The nanobody in this run covered a mostly helical face of an acyl carrier protein from the Terrabacteria group, a hydrophobic patch edged by charged side chains and an acidic loop. All structures and binding outcomes here were computed, not measured.

Target sequence: MTPDNAPQTSCMDEARRLLAAAMDAPDLAWQIDETKDFLDAGVNSGEIIRLLFECEKHLGVEIDDAEMSSITSLKELAALLHRYKTGSGHVV

Starting nanobody: QVQLVESGGGVVQAGGSLRLSCAASGSLDGDYFWAWYRQAPGNVRRLVAAIEVVDGSTNYEDSVRGRFTISRDNAENTVSLQMNSLKPEDTAIYYCNVIYFNIGTMRIGRSWGQGTQVTVSS

The predicted pose of the binder on its target:
């Protein structure tokens, strides 16, 4: 029997939870289109920095300057979270 | 251009306390964040605590919540980290960091201090 394909915690749901923790109006994190650029969606620069801290705390690592540039939308944030959980981390 | 200088590191017994300070030279206008990061031997650098200059809101890594307190002094351009109930696992190089949004590049920018060693002996 191969391991079942039980749903993983959605990286998109995690991305929205981290964004909600960073925003003054957390409910907006659940309304923003996942492909929309954060600044265009009304996320301000302070909230983007808070999002960085929430991501680093969640992942337990510093996100380097090159990867910070990929935090431009929920889609890109979810992709970053996925990479840390499956690719770059190689966590045992 | 902002330069950061940390101080207050040292050797302390488990259960003890230390207060780290970081001073910025130059102008820090608008909103920005102070943060403390630490890097334990053999580990990656990770966030400890952050504070927003304008509204004073804080963020703490879970293992330090309740033991560490970040505070800022906007008039002196400084940030402090009060570390109580220190444990051997708190041993690390502690780095001061300023984080801001660079309007010219539309990206997050950072400035780092050189780090200060904290060693907690059992």
């Amino acid at each position: 029997m191969t391991p079942d394909n039980a749903p993983q915690t959605s990286c998109m749901d995690e991305a929205r939870r981290l964004l909600a923790a960073a925003m003054d109006a957390p409910d907006l994190a659940w309304q923003i289109d996942e492909t929309k650029d954060f600044l265009d969606a009304g996320v301000n620069s302070g909230e983007i920095i808070r999002l960085l801290f929430e991501c680093e705390k969640h992942l337990g690592v510093e996100i380097d300057d090159a990867e910070m540039s990929s935090i431009t939308s929920l889609k890109e944030l979810a992709a970053l979270l996925h990479r840390y959980k499956t690719g770059s981390g190689h966590v045992v | 251009q902002v330069q950061l200088v940390e101080s207050g590191g040292g050797v302390v017994q488990a259960g003890g306390s230390l207060r780290l300070s970081c001073a910025a030279s130059g102008s820090l206008d608008g909103d920005y964040f102070w943060a403390w990061y630490r890097q334990a031997p053999g580990n990656v650098r990770r966030l400890v605590a952050a504070i927003e200059v304008v509204d004073g809101s804080t963020n703490y890594e879970d293992s330090v919540r309740g033991r560490f307190t970040i505070s800022r002094d906007n008039a002196e351009n400084t940030v402090s980290l009060q570390m109580n109930s220190l444990k051997p696992e708190d041993t690390a190089i502690y780095y001061c960091n300023v984080i801001y949004f660079n309007i010219g590049t539309m990206r997050i920018g950072r400035s780092w201090g050189q780090g200060t060693q904290v060693t907690v002996s059992s």

Numbering is sequential along each chain, and residues are the binder's unless marked as the target's. Each round was compared with the reference, the best design up to that point.

## Round 1: I99L

I99, in CDR3, lay against target I49 and F53. Once I99L was made, the predicted interaction was about as strong as in the reference, which stayed. Leucine reached the same residues, so this spot seemed to tolerate moving the side chain's branch.

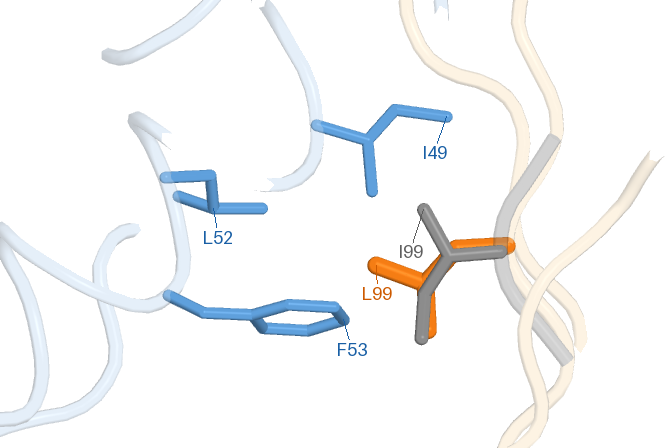
I99L beside target I49, L52 and F53, with the old side chain gray, the new one orange and target residues blue. Dashes in these pictures mark polar contacts in a single prediction; the description keeps to bonds found in a majority of the models.

## Round 2: Y100L

Y100, in CDR3, only grazed target I49. With Y100L, the binder was predicted to perform like the reference, and the substitution was dropped. Leucine also just brushed target I49, suggesting the ring had contributed little directly.

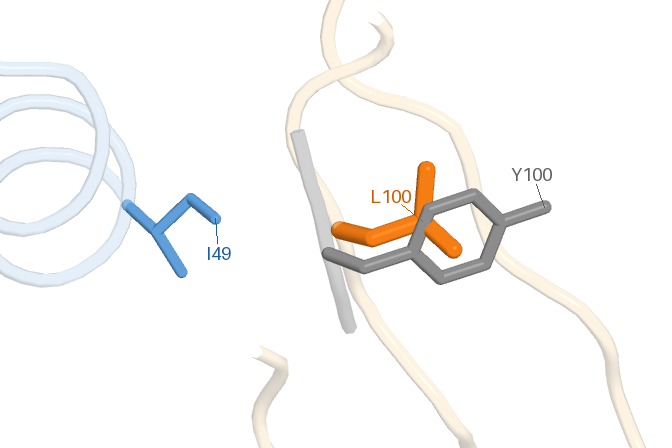
Y100L with target I49.

## Round 3: I108V

I108, in CDR3, rested on target L52 and M68. Predicted affinity held steady with I108V, and the reference was unchanged. The shorter valine met target I49 instead, plausibly trading one hydrophobic contact for another.

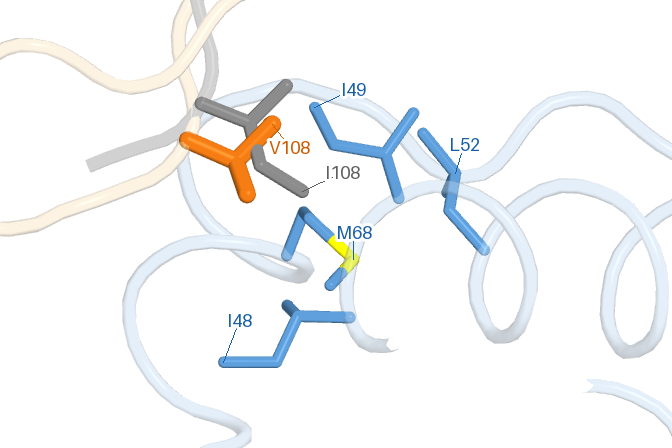
I108V with target I48, I49, L52 and M68.

## Round 4: F33I

F33, in CDR1, spread across target G46, I49, R50 and F53. F33I weakened the predicted interaction and was discarded. Isoleucine held only target I49, while A35 lost target F53. A compact, branched side chain probably could not cover the surface that the flat ring had.

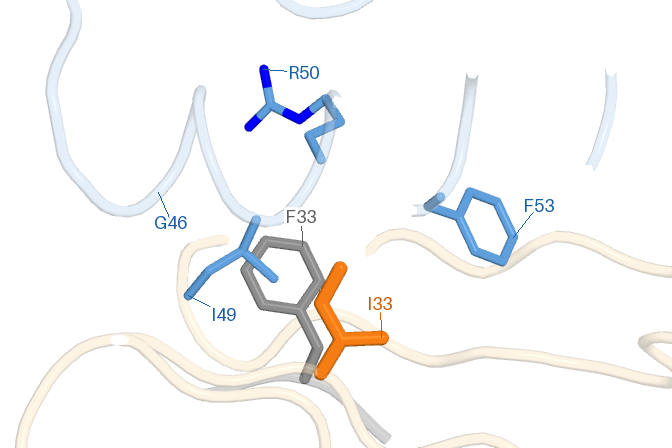
F33I with target G46, I49, R50 and F53.

## Round 5: R110N

R110, in CDR3, formed a salt bridge with target E56, hydrogen-bonded to the target I63 backbone and leaned on target M68. The R110N binder was predicted to underperform badly and was set aside.

Asparagine still hydrogen-bonded to target E56 and I63, and added a backbone hydrogen bond to target D65. However, the salt bridge was gone, and F33, A35 and Y37 each lost packing. Arginine's long reach and charged guanidinium group likely helped seat the whole binder.

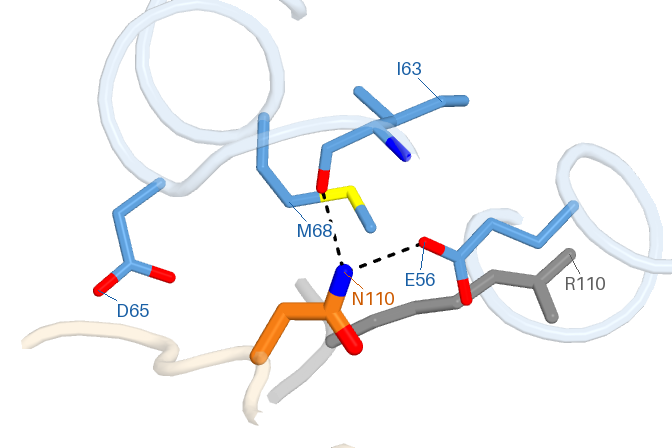
R110N with target E56, I63, D65 and M68, the old binder superimposed on the new pose.

## Round 6: N59W

N59, in CDR2, hydrogen-bonded to target E54 and K57. Predicted affinity fell with N59W, so asparagine stayed. Tryptophan lay against target K57 but made neither bond, suggesting that bulk was a poor exchange for polar pairing on this charged edge.

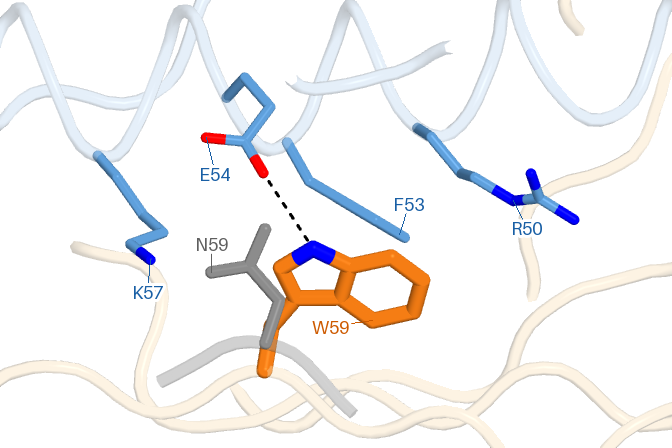
N59W with target R50, F53, E54 and K57.

## Round 7: F33I+F101P

F33 covered target G46, I49, R50 and F53, while F101, in CDR3, touched target L39, S45 and I49. Together, the substitutions severely undermined the predicted interaction and were dropped.

I33 retained only target I49, P101 only target S45, and N59 lost its hydrogen bonds. The decline exceeded that of F33I alone, so proline probably added a cost, through lost ring contacts or a constrained loop.

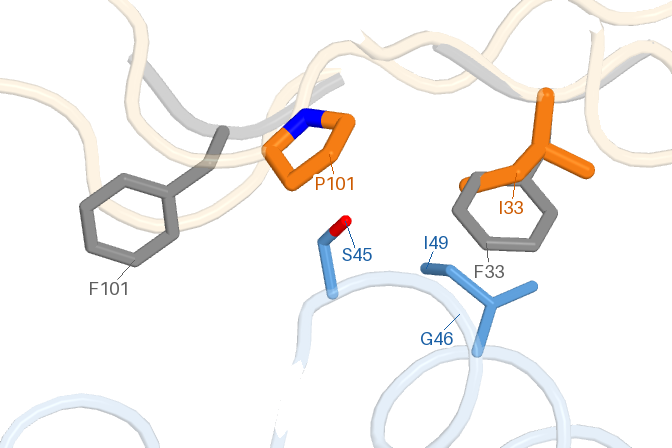
F33I+F101P with target S45, G46 and I49, the old binder superimposed on the new pose.

## Round 8: A50L

A50, in CDR2, sat against target F53. The A50L binder was predicted to underperform the reference and was not kept. Leucine still touched target F53, but F33 no longer did, so the larger side chain may have crowded its neighbour away.

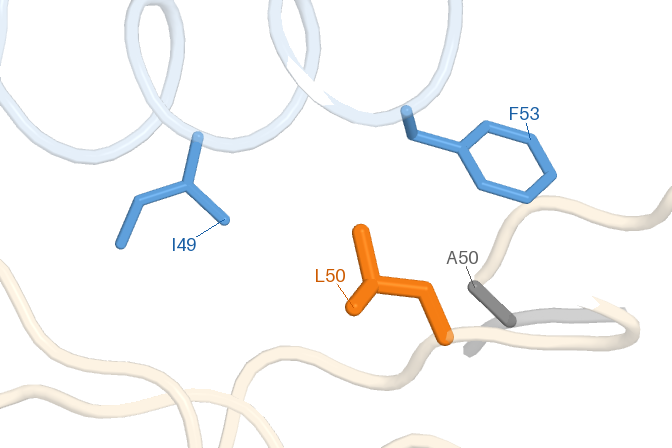
A50L with target I49 and F53.

## Round 9: F33Y+N59P

F33 lay over target G46, I49, R50 and F53, and N59 bonded to target E54 and K57. With both replaced, predicted affinity fell, and the reference stood.

Y33 kept target I49 and F53 and hydrogen-bonded to the target G46 backbone, but left target R50. P59 made no lasting contact. Losing asparagine's bonds could explain the decline, though neither substitution was tested alone.

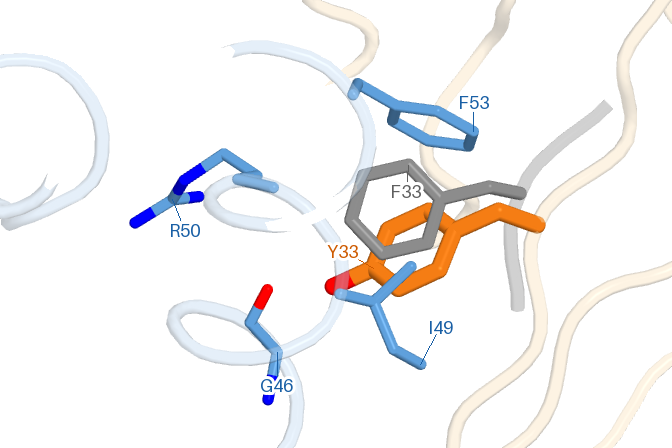
F33Y with target G46, I49, R50 and F53.

## Round 10: I99V

I99 contacted target I49 and F53. Once I99V was made, the predicted interaction was strengthened, and this design became the reference. Valine touched the same residues, so the contacts did not explain the gain. Since leucine had been neutral, a slightly smaller side chain may simply have fitted more easily.

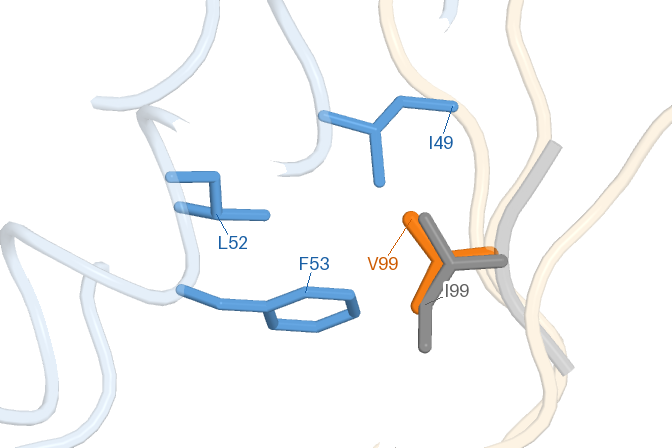
I99V with target I49, L52 and F53.

## Round 11: F101Y

In the new reference, F101 touched target L39 and S45. The F101Y binder was predicted to perform much the same and was not carried forward. Tyrosine also reached target I48 and I49, but I108 lost target I48 and R110 lost target M68. The gains and losses may have cancelled.

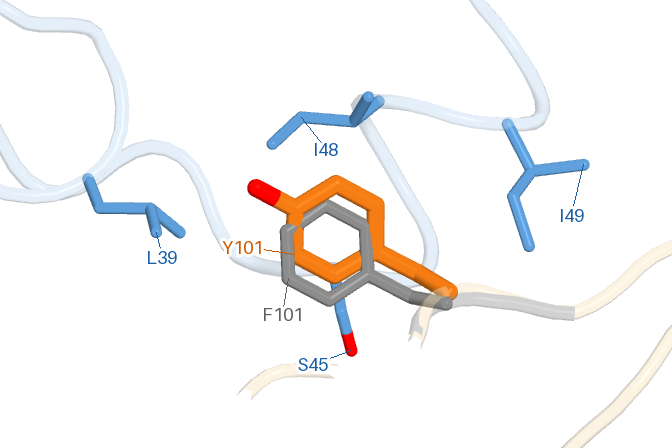
F101Y with target L39, S45, I48 and I49.

## Round 12: I103L+R110K

I103, in CDR3, had no stable contact, whereas R110 engaged target E56, I63 and M68. Predicted affinity fell sharply with this pair, which was discarded.

L103 remained off the target. K110 formed salt bridges with target E56, E62 and D65, yet F33, A35 and Y37 each lost packing. The resemblance to R110N pointed toward position 110, although this round could not separate the substitutions.

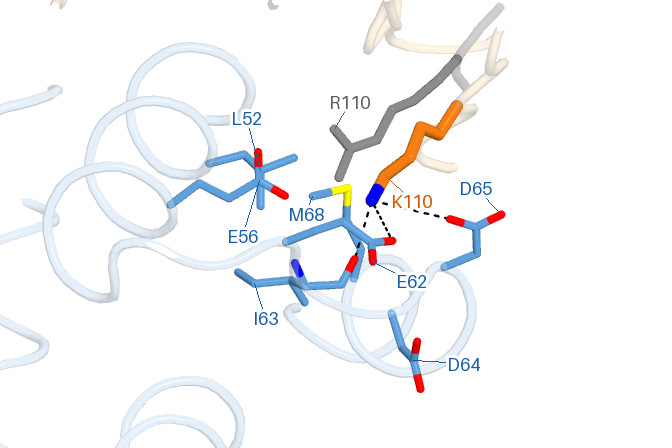
R110K with target L52, E56, E62, I63, D64, D65 and M68.

## Round 13: D55F

D55, in CDR2, formed a salt bridge with target R50. D55F left the predicted interaction about as strong as before, and the reference stayed. Phenylalanine found no steady partner. The bridge was apparently dispensable, perhaps because E52 also paired with target R50.

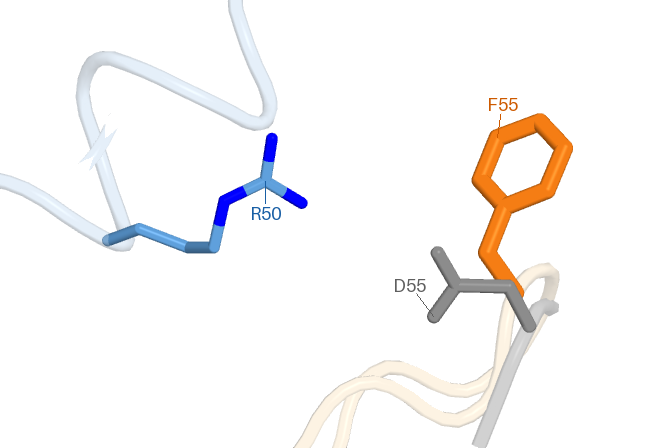
D55F with target R50.

## Round 14: R110K

R110, the partner of target E56, I63 and M68, was now changed alone. The R110K binder was predicted to fall far short of the reference and was dropped.

Lysine again bridged target E56, E62 and D65, but the binder moved on the target. F33 lost target I49 and R50, and A35 lost target F53. This substitution was therefore enough to account for round 12. Positive charge alone seemed insufficient, and arginine's flat, branched hydrogen-bonding tip probably mattered.

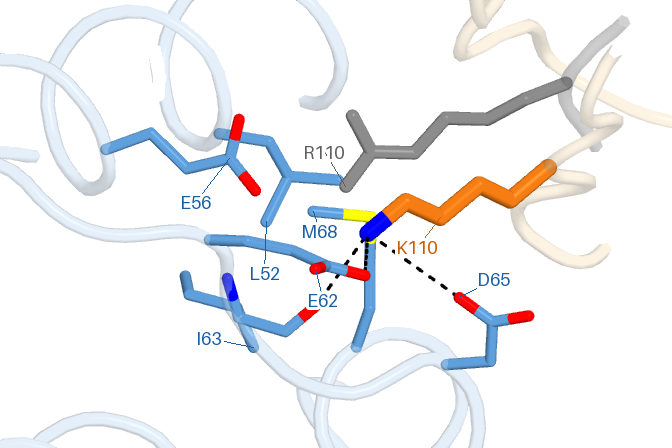
R110K with target L52, E56, E62, I63, D65 and M68.

## Round 15: F33P+Y100V

F33 rested on target I49, R50 and F53, while Y100 skimmed target I49. Predicted affinity dropped steeply with the pair, and neither was kept.

P33 held target I49 and F53 but lost R50, and V100 remained peripheral. Earlier rounds made the missing ring at position 33 the likelier cause, but it was not isolated here.

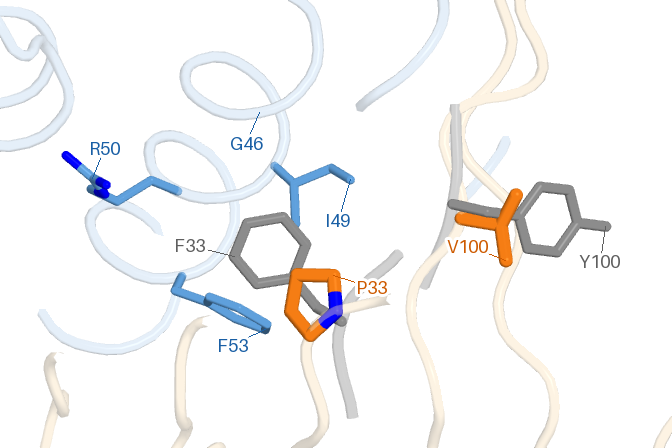
F33P+Y100V with target G46, I49, R50 and F53.

## Round 16: Y100W+G109E

Y100 lightly brushed target I49, and G109, in CDR3, had no lasting contact. With Y100W+G109E, the predicted interaction was strengthened, and both joined I99V in the reference.

W100 still only grazed target I49 and E109 stayed off the target, though R110 gained packing against target E62. The pair may have acted indirectly by shaping CDR3. The contacts explained little, and neither substitution could be credited alone.

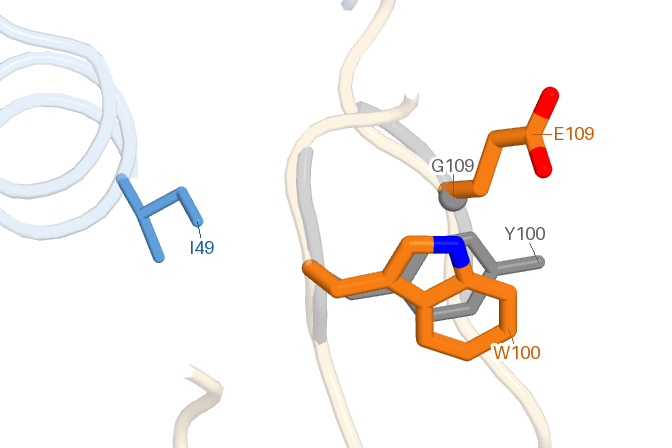
Y100W+G109E with target I49.

## Round 17: F33K+F101G

F33 covered target G46, I49, R50 and F53, and F101 met target L39 and S45. The binder carrying both substitutions was predicted to underperform by a wide margin, so the reference remained.

K33 kept only target I49 and F53, and G101 scarcely reached target S45 and I49. Losing both rings likely stripped away hydrophobic cover, and lysine placed a positive charge near target R50. Their separate effects were unresolved.

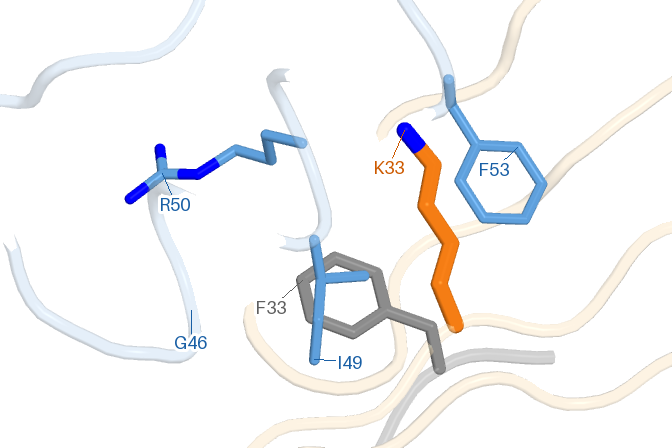
F33K with target G46, I49, R50 and F53.

## The resulting design

The best design was I99V+Y100W+G109E, from round 16. It had a confidently modelled interface and was predicted to bind better than the starting nanobody.

Final sequence: QVQLVESGGGVVQAGGSLRLSCAASGSLDGDYFWAWYRQAPGNVRRLVAAIEVVDGSTNYEDSVRGRFTISRDNAENTVSLQMNSLKPEDTAIYYCNVVWFNIGTMRIERSWGQGTQVTVSS

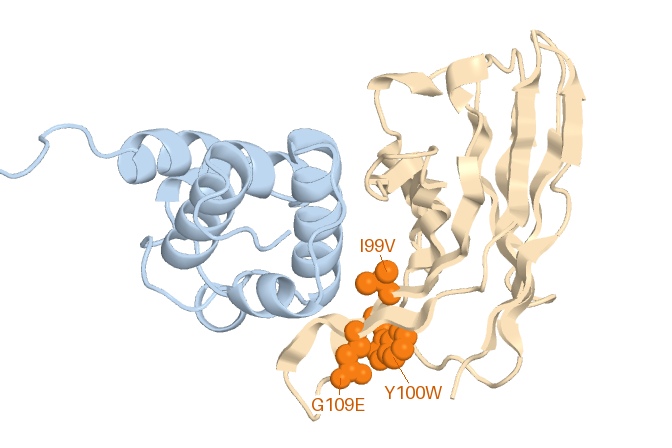
The final complex, target in pale blue and binder in pale orange, with side chains that differ from the start as orange spheres.

## What this target wants

Over target I49 and F53, the predictions favored phenylalanine at binder position 33, a small alanine at 50 and valine at 99. They also favored an aromatic ring at 101, near target L39 and S45, while isoleucine and valine both served at 108.

On the charged edges, they favored arginine at 110, facing target E56 and the acidic loop, and asparagine at 59 for target E54 and K57. Tryptophan at 100 and glutamate at 109 were favored as a pair, and the D55 salt bridge looked optional. Framework residues Y37 and R45 also bonded to target E56 and E62, respectively, but were never varied.

The predictions argued against removing the ring at 33, adding bulk at 50, giving up the hydrogen bonds at 59, or replacing R110, even with lysine. New salt bridges did not improve predicted binding when they came with lost packing over the hydrophobic patch.